Mutating a minibinder against a YbjN domain-containing protein

The surface covered by the binder combines strands bearing exposed aromatic side chains with loops of mixed polar and hydrophobic character. It belongs to a YbjN domain-containing protein from Sphingomonadaceae, and the binder is a helical protein of 90 residues. All structures and binding effects described here are computed and would need confirming by experiment.

Target sequence: MEKPLKTNVIAAAKVDETTITDILENGAIDFIDNGGLYVTGYPFNFWIDLDKTRKLLIIYSFWETMHDVNELEMLRFGNETSQNKVMLQFSYNAEYGRFYAYYTHPFSVGLLAPQVLKLCQKFSSIFDEVVKDGIAGGILQDFPDCPCGDVTDEAAAADGTVH

Starting binder: RKISLQQQKQLSHLVFTHLSGKPPEELTEDQKKRFLKKFLEVMAHVAPEEYVQLFSPEGGPEQVKAFVAEKLAPYLDQFNALLAEFEAEQ

Each mutant is compared with the parent sequence, the best design so far, which stays in place until a mutant outranks it. All mutations are in the binder.

L5I+P23S+E25L ranks lower than the parent sequence. Binder L5, in the first helix, only grazes the target, but the loop residues P23 and E25 both lie against target H67, and E25 hydrogen bonds to H67 and Q141. The mutant has no reliable pose. Leucine cannot make those side-chain bonds, though the loss cannot be assigned to one mutation.

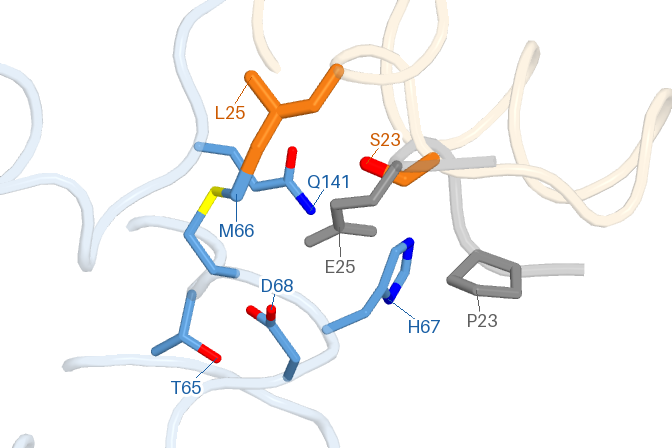
E25L and P23S near target M66, H67 and Q141, with old side chains gray, new ones orange and target residues blue. These views use one predicted model apiece and draw its polar contacts as dashes; the description keeps to bonds found in a majority of the models.

E25S alone is expected to reduce affinity, and its pose is also uncertain. Serine is polar, but probably too short to lie along target M66 and H67 while reaching Q141.

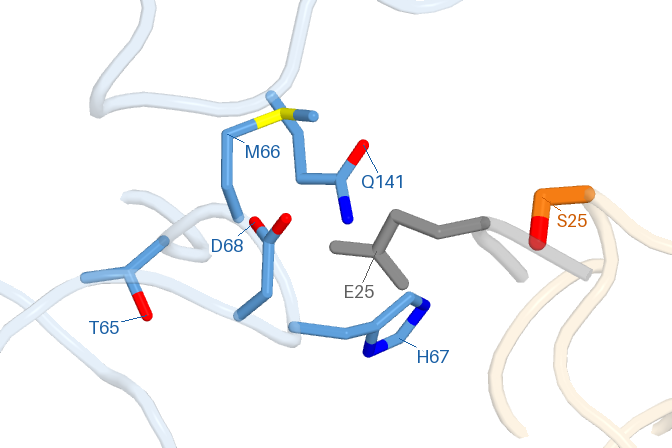
E25S beside target M66, H67 and Q141.

With H13E, the design ranks lower. In the first helix, binder H13 hydrogen bonds to target E64 and rests against Q141 and F143. No dependable pose emerges, plausibly because glutamate removes the ring and brings a negative charge close to E64.

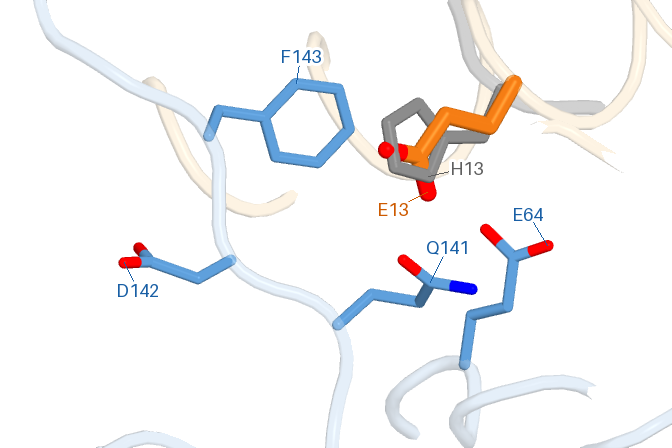
H13E, overlaid on the parent's pose, with target E64, Q141 and F143.

Q6R+E29D+E58K ranks far higher and becomes the parent sequence. In the first helix, R6 keeps the glutamine's packing on target F44 and W63 and adds a salt bridge to D128, despite the nearby positive charge of K132. In a loop, K58 pairs with target D49, where glutamate had no lasting contact. D29, in the second helix, settles against target P144. The new charge pairs are a likely explanation, although no mutation is tested alone.

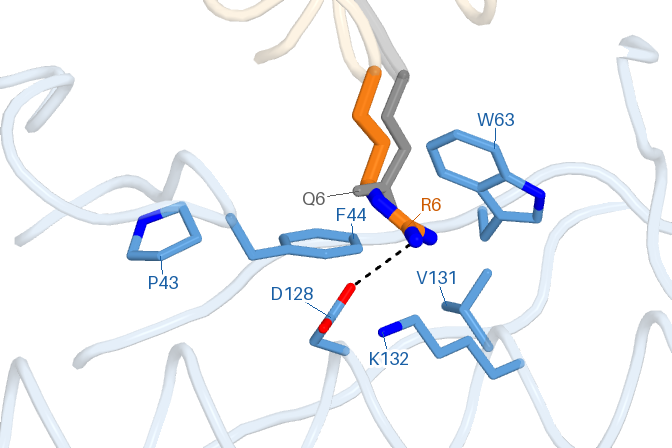
Q6R among target F44, W63, D128 and K132.

E25L+V52A+F55N is expected to reduce affinity greatly, and the binder cannot be placed reliably. Besides altering the loop at position 25, it changes third-helix residues that cover a hydrophobic patch: V52 touches target I32, Y38 and W47, and F55 touches Y38. Small alanine and polar asparagine would probably cover it poorly.

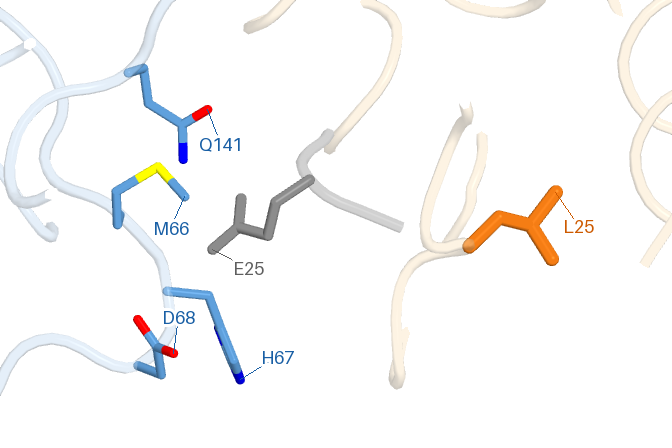
E25L, overlaid on the parent's pose, with target M66, H67 and Q141.

S12A ranks higher and is carried forward. Both serine and alanine only brush target F143, so direct contact does not explain the gain. Alanine favors helices and may steady the first one, where binder R6, K9 and H13 gain packing on target K132, D145 and Q141, respectively, although Q10 loses a hydrogen bond to target E64.

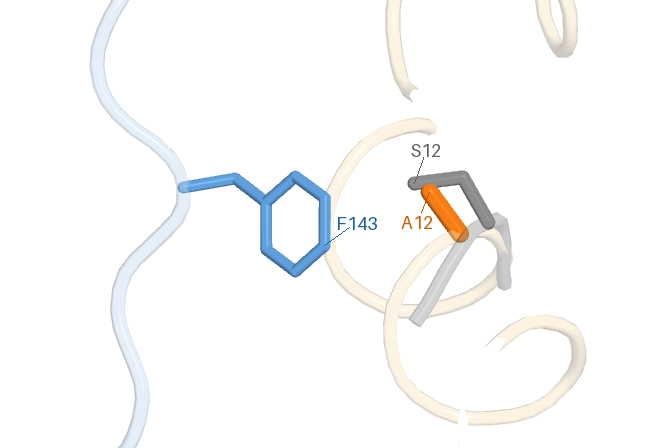
S12A next to target F143.

Q7V ranks far lower. From the first helix, binder Q7 packs against target F44 and N45 and hydrogen bonds to the N45 backbone. Valine retains only the packing on N45, suggesting that the site needs the length and polar tip of glutamine.

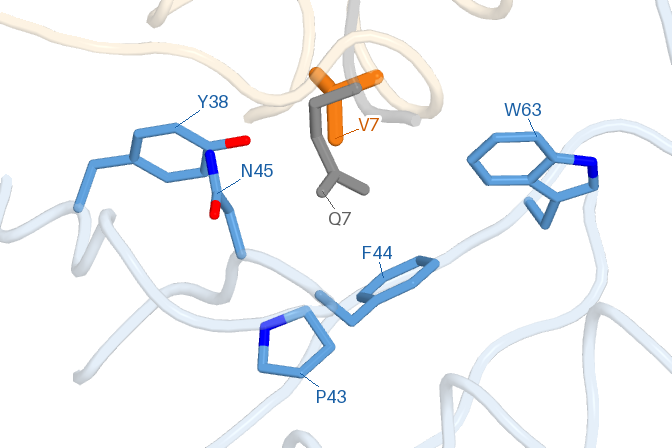
Q7V with target Y38, F44 and N45.

For L14Q+L54V+P61Y, a large reduction in affinity is expected. Q14 in the first helix keeps the leucine's contact with target E64 and adds a hydrogen bond. However, V54 in the third helix loses a faint contact with target F62, and Y61 in the fourth loses the proline's packing on target Y96. An extra hydrogen bond does not guarantee a better design.

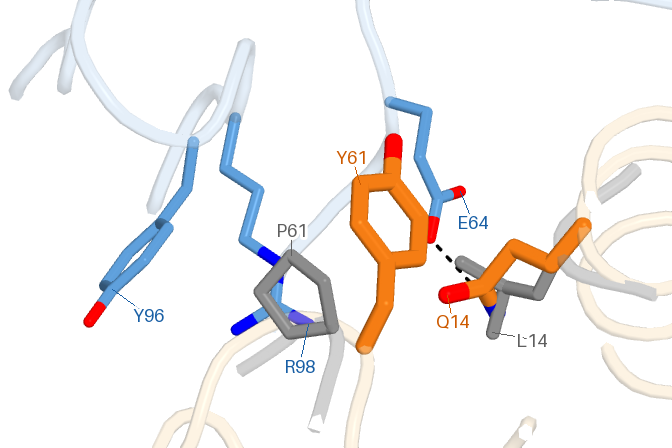
L14Q and P61Y with target E64, Y96 and R98.

E25P+E41G+K58E ranks far lower and has no trustworthy pose. Proline removes the hydrogen-bonding side chain at position 25, and E58 puts an acid where lysine paired with target D49. Binder E41 has no stable target contact, but glycine could loosen the second helix. Any of these may contribute.

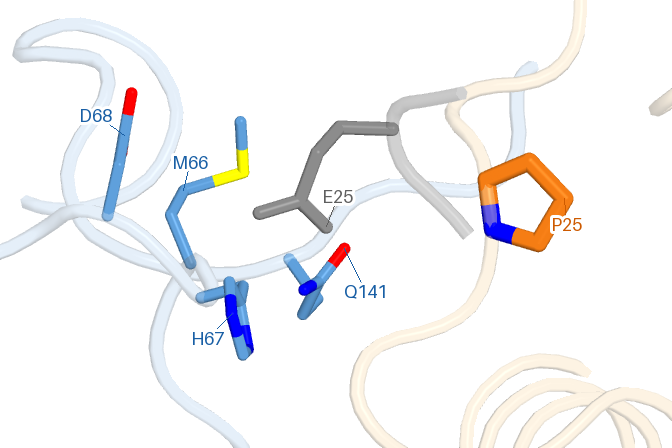
E25P, overlaid on the parent's pose, with target M66, H67 and Q141.

The mutant Q7R+L40A+V52K is expected to reduce affinity sharply, with its placement unresolved. Arginine may not reproduce the glutamine's bond to the backbone of target N45, and lysine brings charge to the patch at target I32 and Y38. Binder L40 makes no persistent target contact, so any effect of shortening it is presumably within the binder.

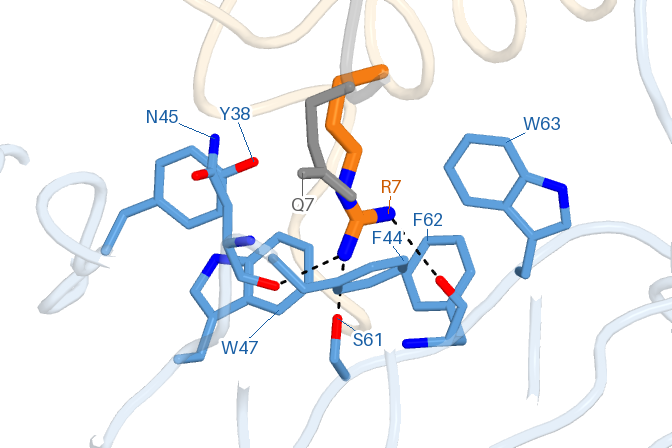
Q7R near target F44, N45 and W63.

K2Y+Q10R+V52L ranks far lower. Near the binder's N-terminus, Y2 packs on target H163, whereas lysine skimmed T40. R10 keeps the glutamine's bond to the target F62 backbone and adds a salt bridge to E64, while L52 extends the valine's packing to target W47. Yet binder Q7 loses its bond to target N45, E25 its packing on H67, and Q53 its packing on W47. The larger side chains may gain local contacts at the expense of the overall fit.

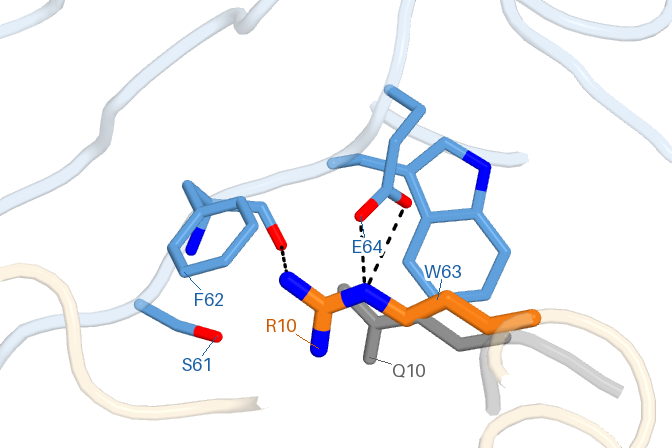
Q10R with target F62, W63 and E64.

R6W+P23L+E41R ranks about level with the parent sequence, which is retained. W6 trades the salt bridge to target D128 for a hydrogen bond, keeps the packing on F44 and W63, and reaches V131 and I135. L23 rests on target H67 as proline did, and position 41 still has no steady contact. Broader packing may offset the lost charge pair.

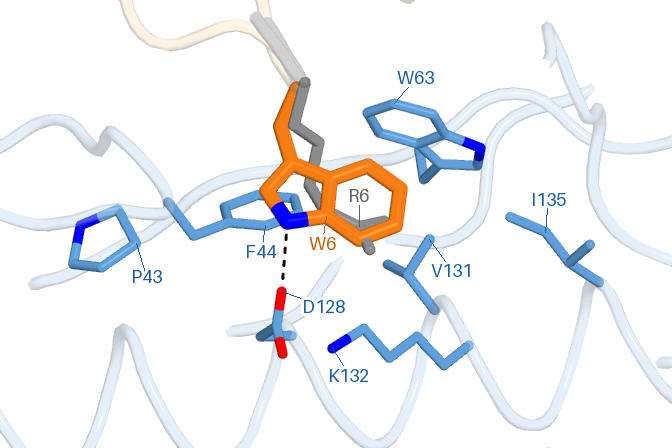
R6W among target F44, W63, D128, V131 and I135.

I3L is expected to reduce affinity. Both isomers pack on target Y38 from the binder's N-terminal segment, so the contacts leave the difference unexplained.

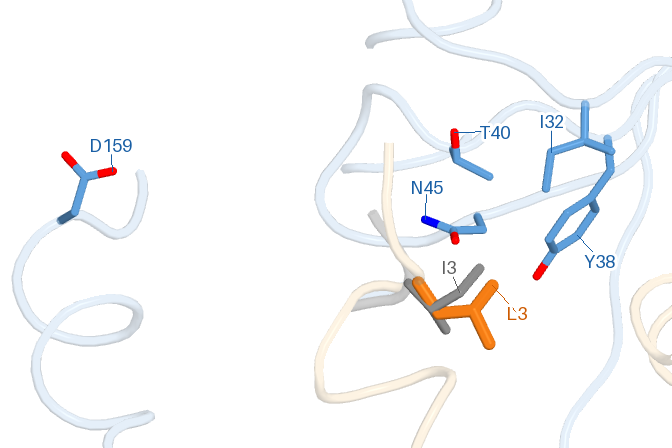
I3L near target I32, Y38 and N45.

S56G ranks far lower. In the loop after the third helix, serine lies against target W47, whereas glycine only skims W47, F62 and R98. Binder Q53 also loses its packing on W47. Removing the side chain may both uncover this ring and change the loop's preferred shape.

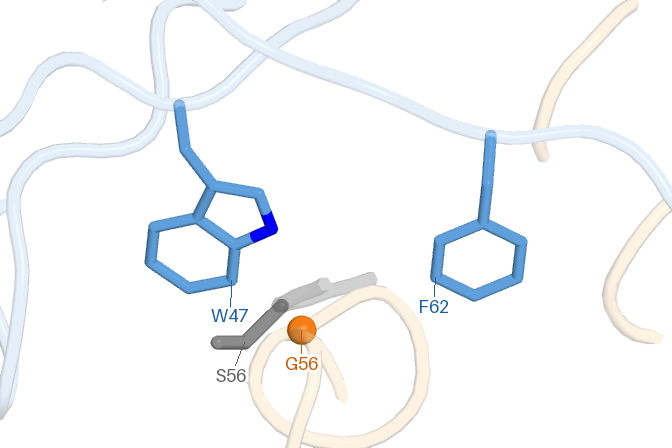
S56G beside target W47 and F62.

A large loss of affinity is expected for R6W+Q10L+H13D, which lacks a credible pose. Leucine cannot make the bond from binder Q10 to the target F62 backbone, and aspartate replaces a histidine that packs among target W63, Q141, D142 and F143. Since W6 appears in an earlier mutant of unchanged rank, the other two mutations are the likelier causes.

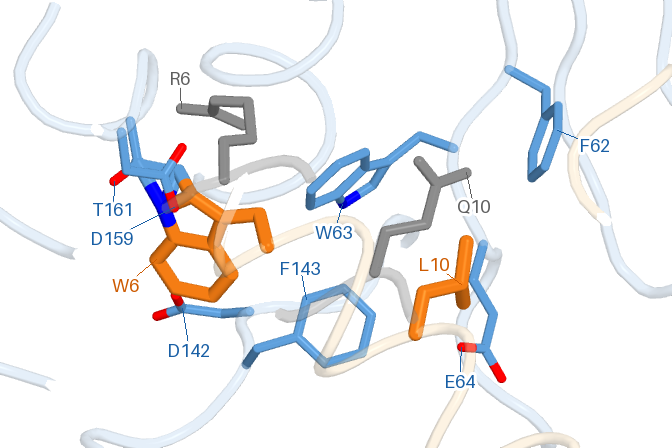
R6W and Q10L with target F62, W63, E64 and F143.

F55V ranks lower. Valine preserves both the packing on target Y38 and the backbone hydrogen bond to W47, while binder R6 loses contact with target K132. The local contacts offer no clear explanation, though the smaller side chain may fill the space less well.

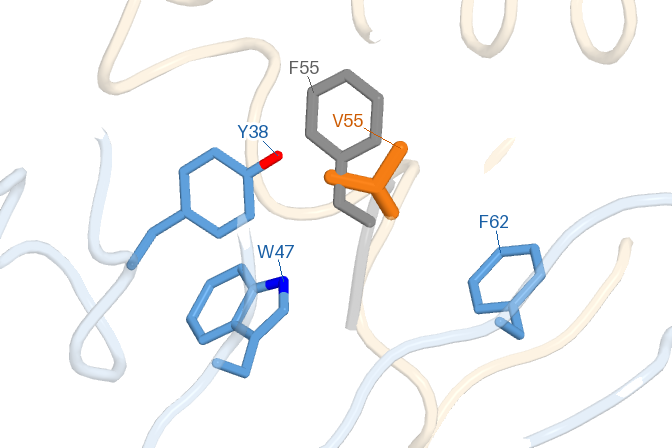
F55V with target Y38, W47 and F62.

E25K is expected to reduce affinity. Lysine removes the like-charge pairing with target D68, but it keeps only the packing on M66 and loses the hydrogen bonds to the H67 backbone and Q141. Together with the serine mutant, this suggests that glutamate's reach and ability to accept hydrogen bonds outweigh the repulsion.

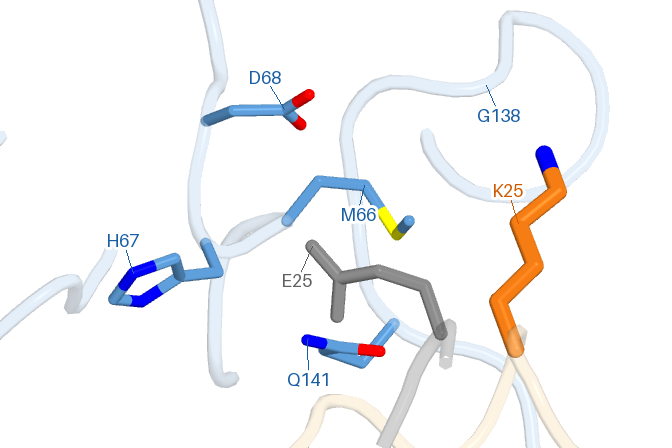
E25K beside target M66, H67, D68 and Q141.

S56P ranks far lower, with no well-defined pose. Proline replaces the serine lying on target W47 and restricts the backbone. As glycine also fares poorly, the loop probably depends on both the side chain and the geometry of serine.

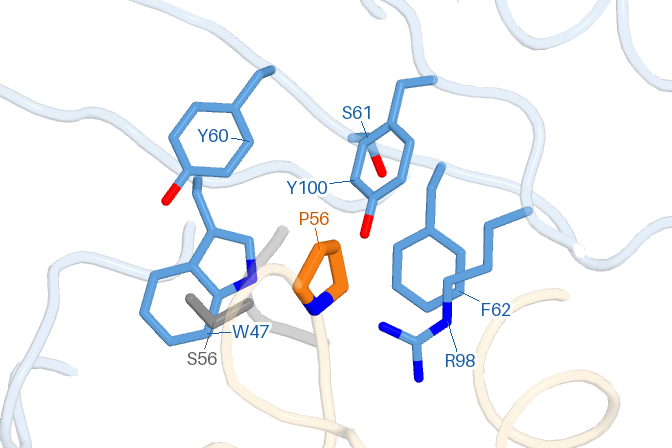
S56P near target W47, Y60 and F62.

The best design overall carries Q6R+S12A+E29D+E58K. It ranks far higher than the starting binder, and its interface is predicted with confidence.

Final binder: RKISLRQQKQLAHLVFTHLSGKPPEELTDDQKKRFLKKFLEVMAHVAPEEYVQLFSPKGGPEQVKAFVAEKLAPYLDQFNALLAEFEAEQ

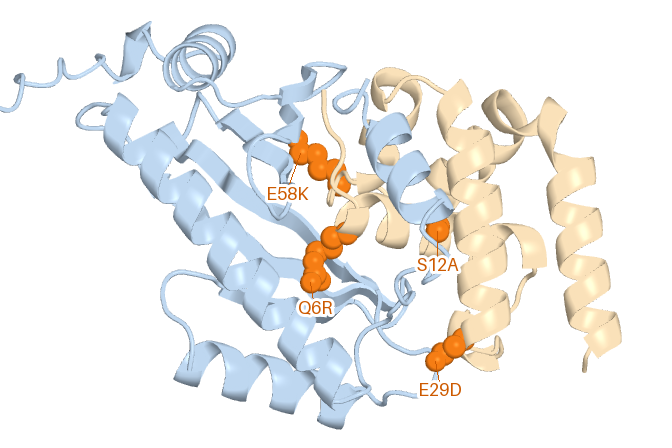
The final complex, with the target pale blue, the binder pale orange and side chains that differ from the start as orange spheres.

The predictions favor a binder that covers the target's aromatic residues while hydrogen bonding to its exposed backbone. In the binder's first helix, this means Q7 at target N45 and H13 against F143, with alanine at position 12. Binder Q10 also bonds to the target backbone, at F62, though it is never changed alone. Binder E25 is preferred at the target's H67 loop, I3 and F55 at Y38, and S56 at W47. Evidence from combined mutations supports valine at position 52 and positive charges at 6 and 58, facing target D128 and D49, with tryptophan a possible alternative at 6.

The predictions disfavor an acid at binder position 13, valine at 7, glycine or proline at 56, and the tested replacements for E25. Added bulk or charge appears unhelpful when it displaces existing hydrogen bonds and packing.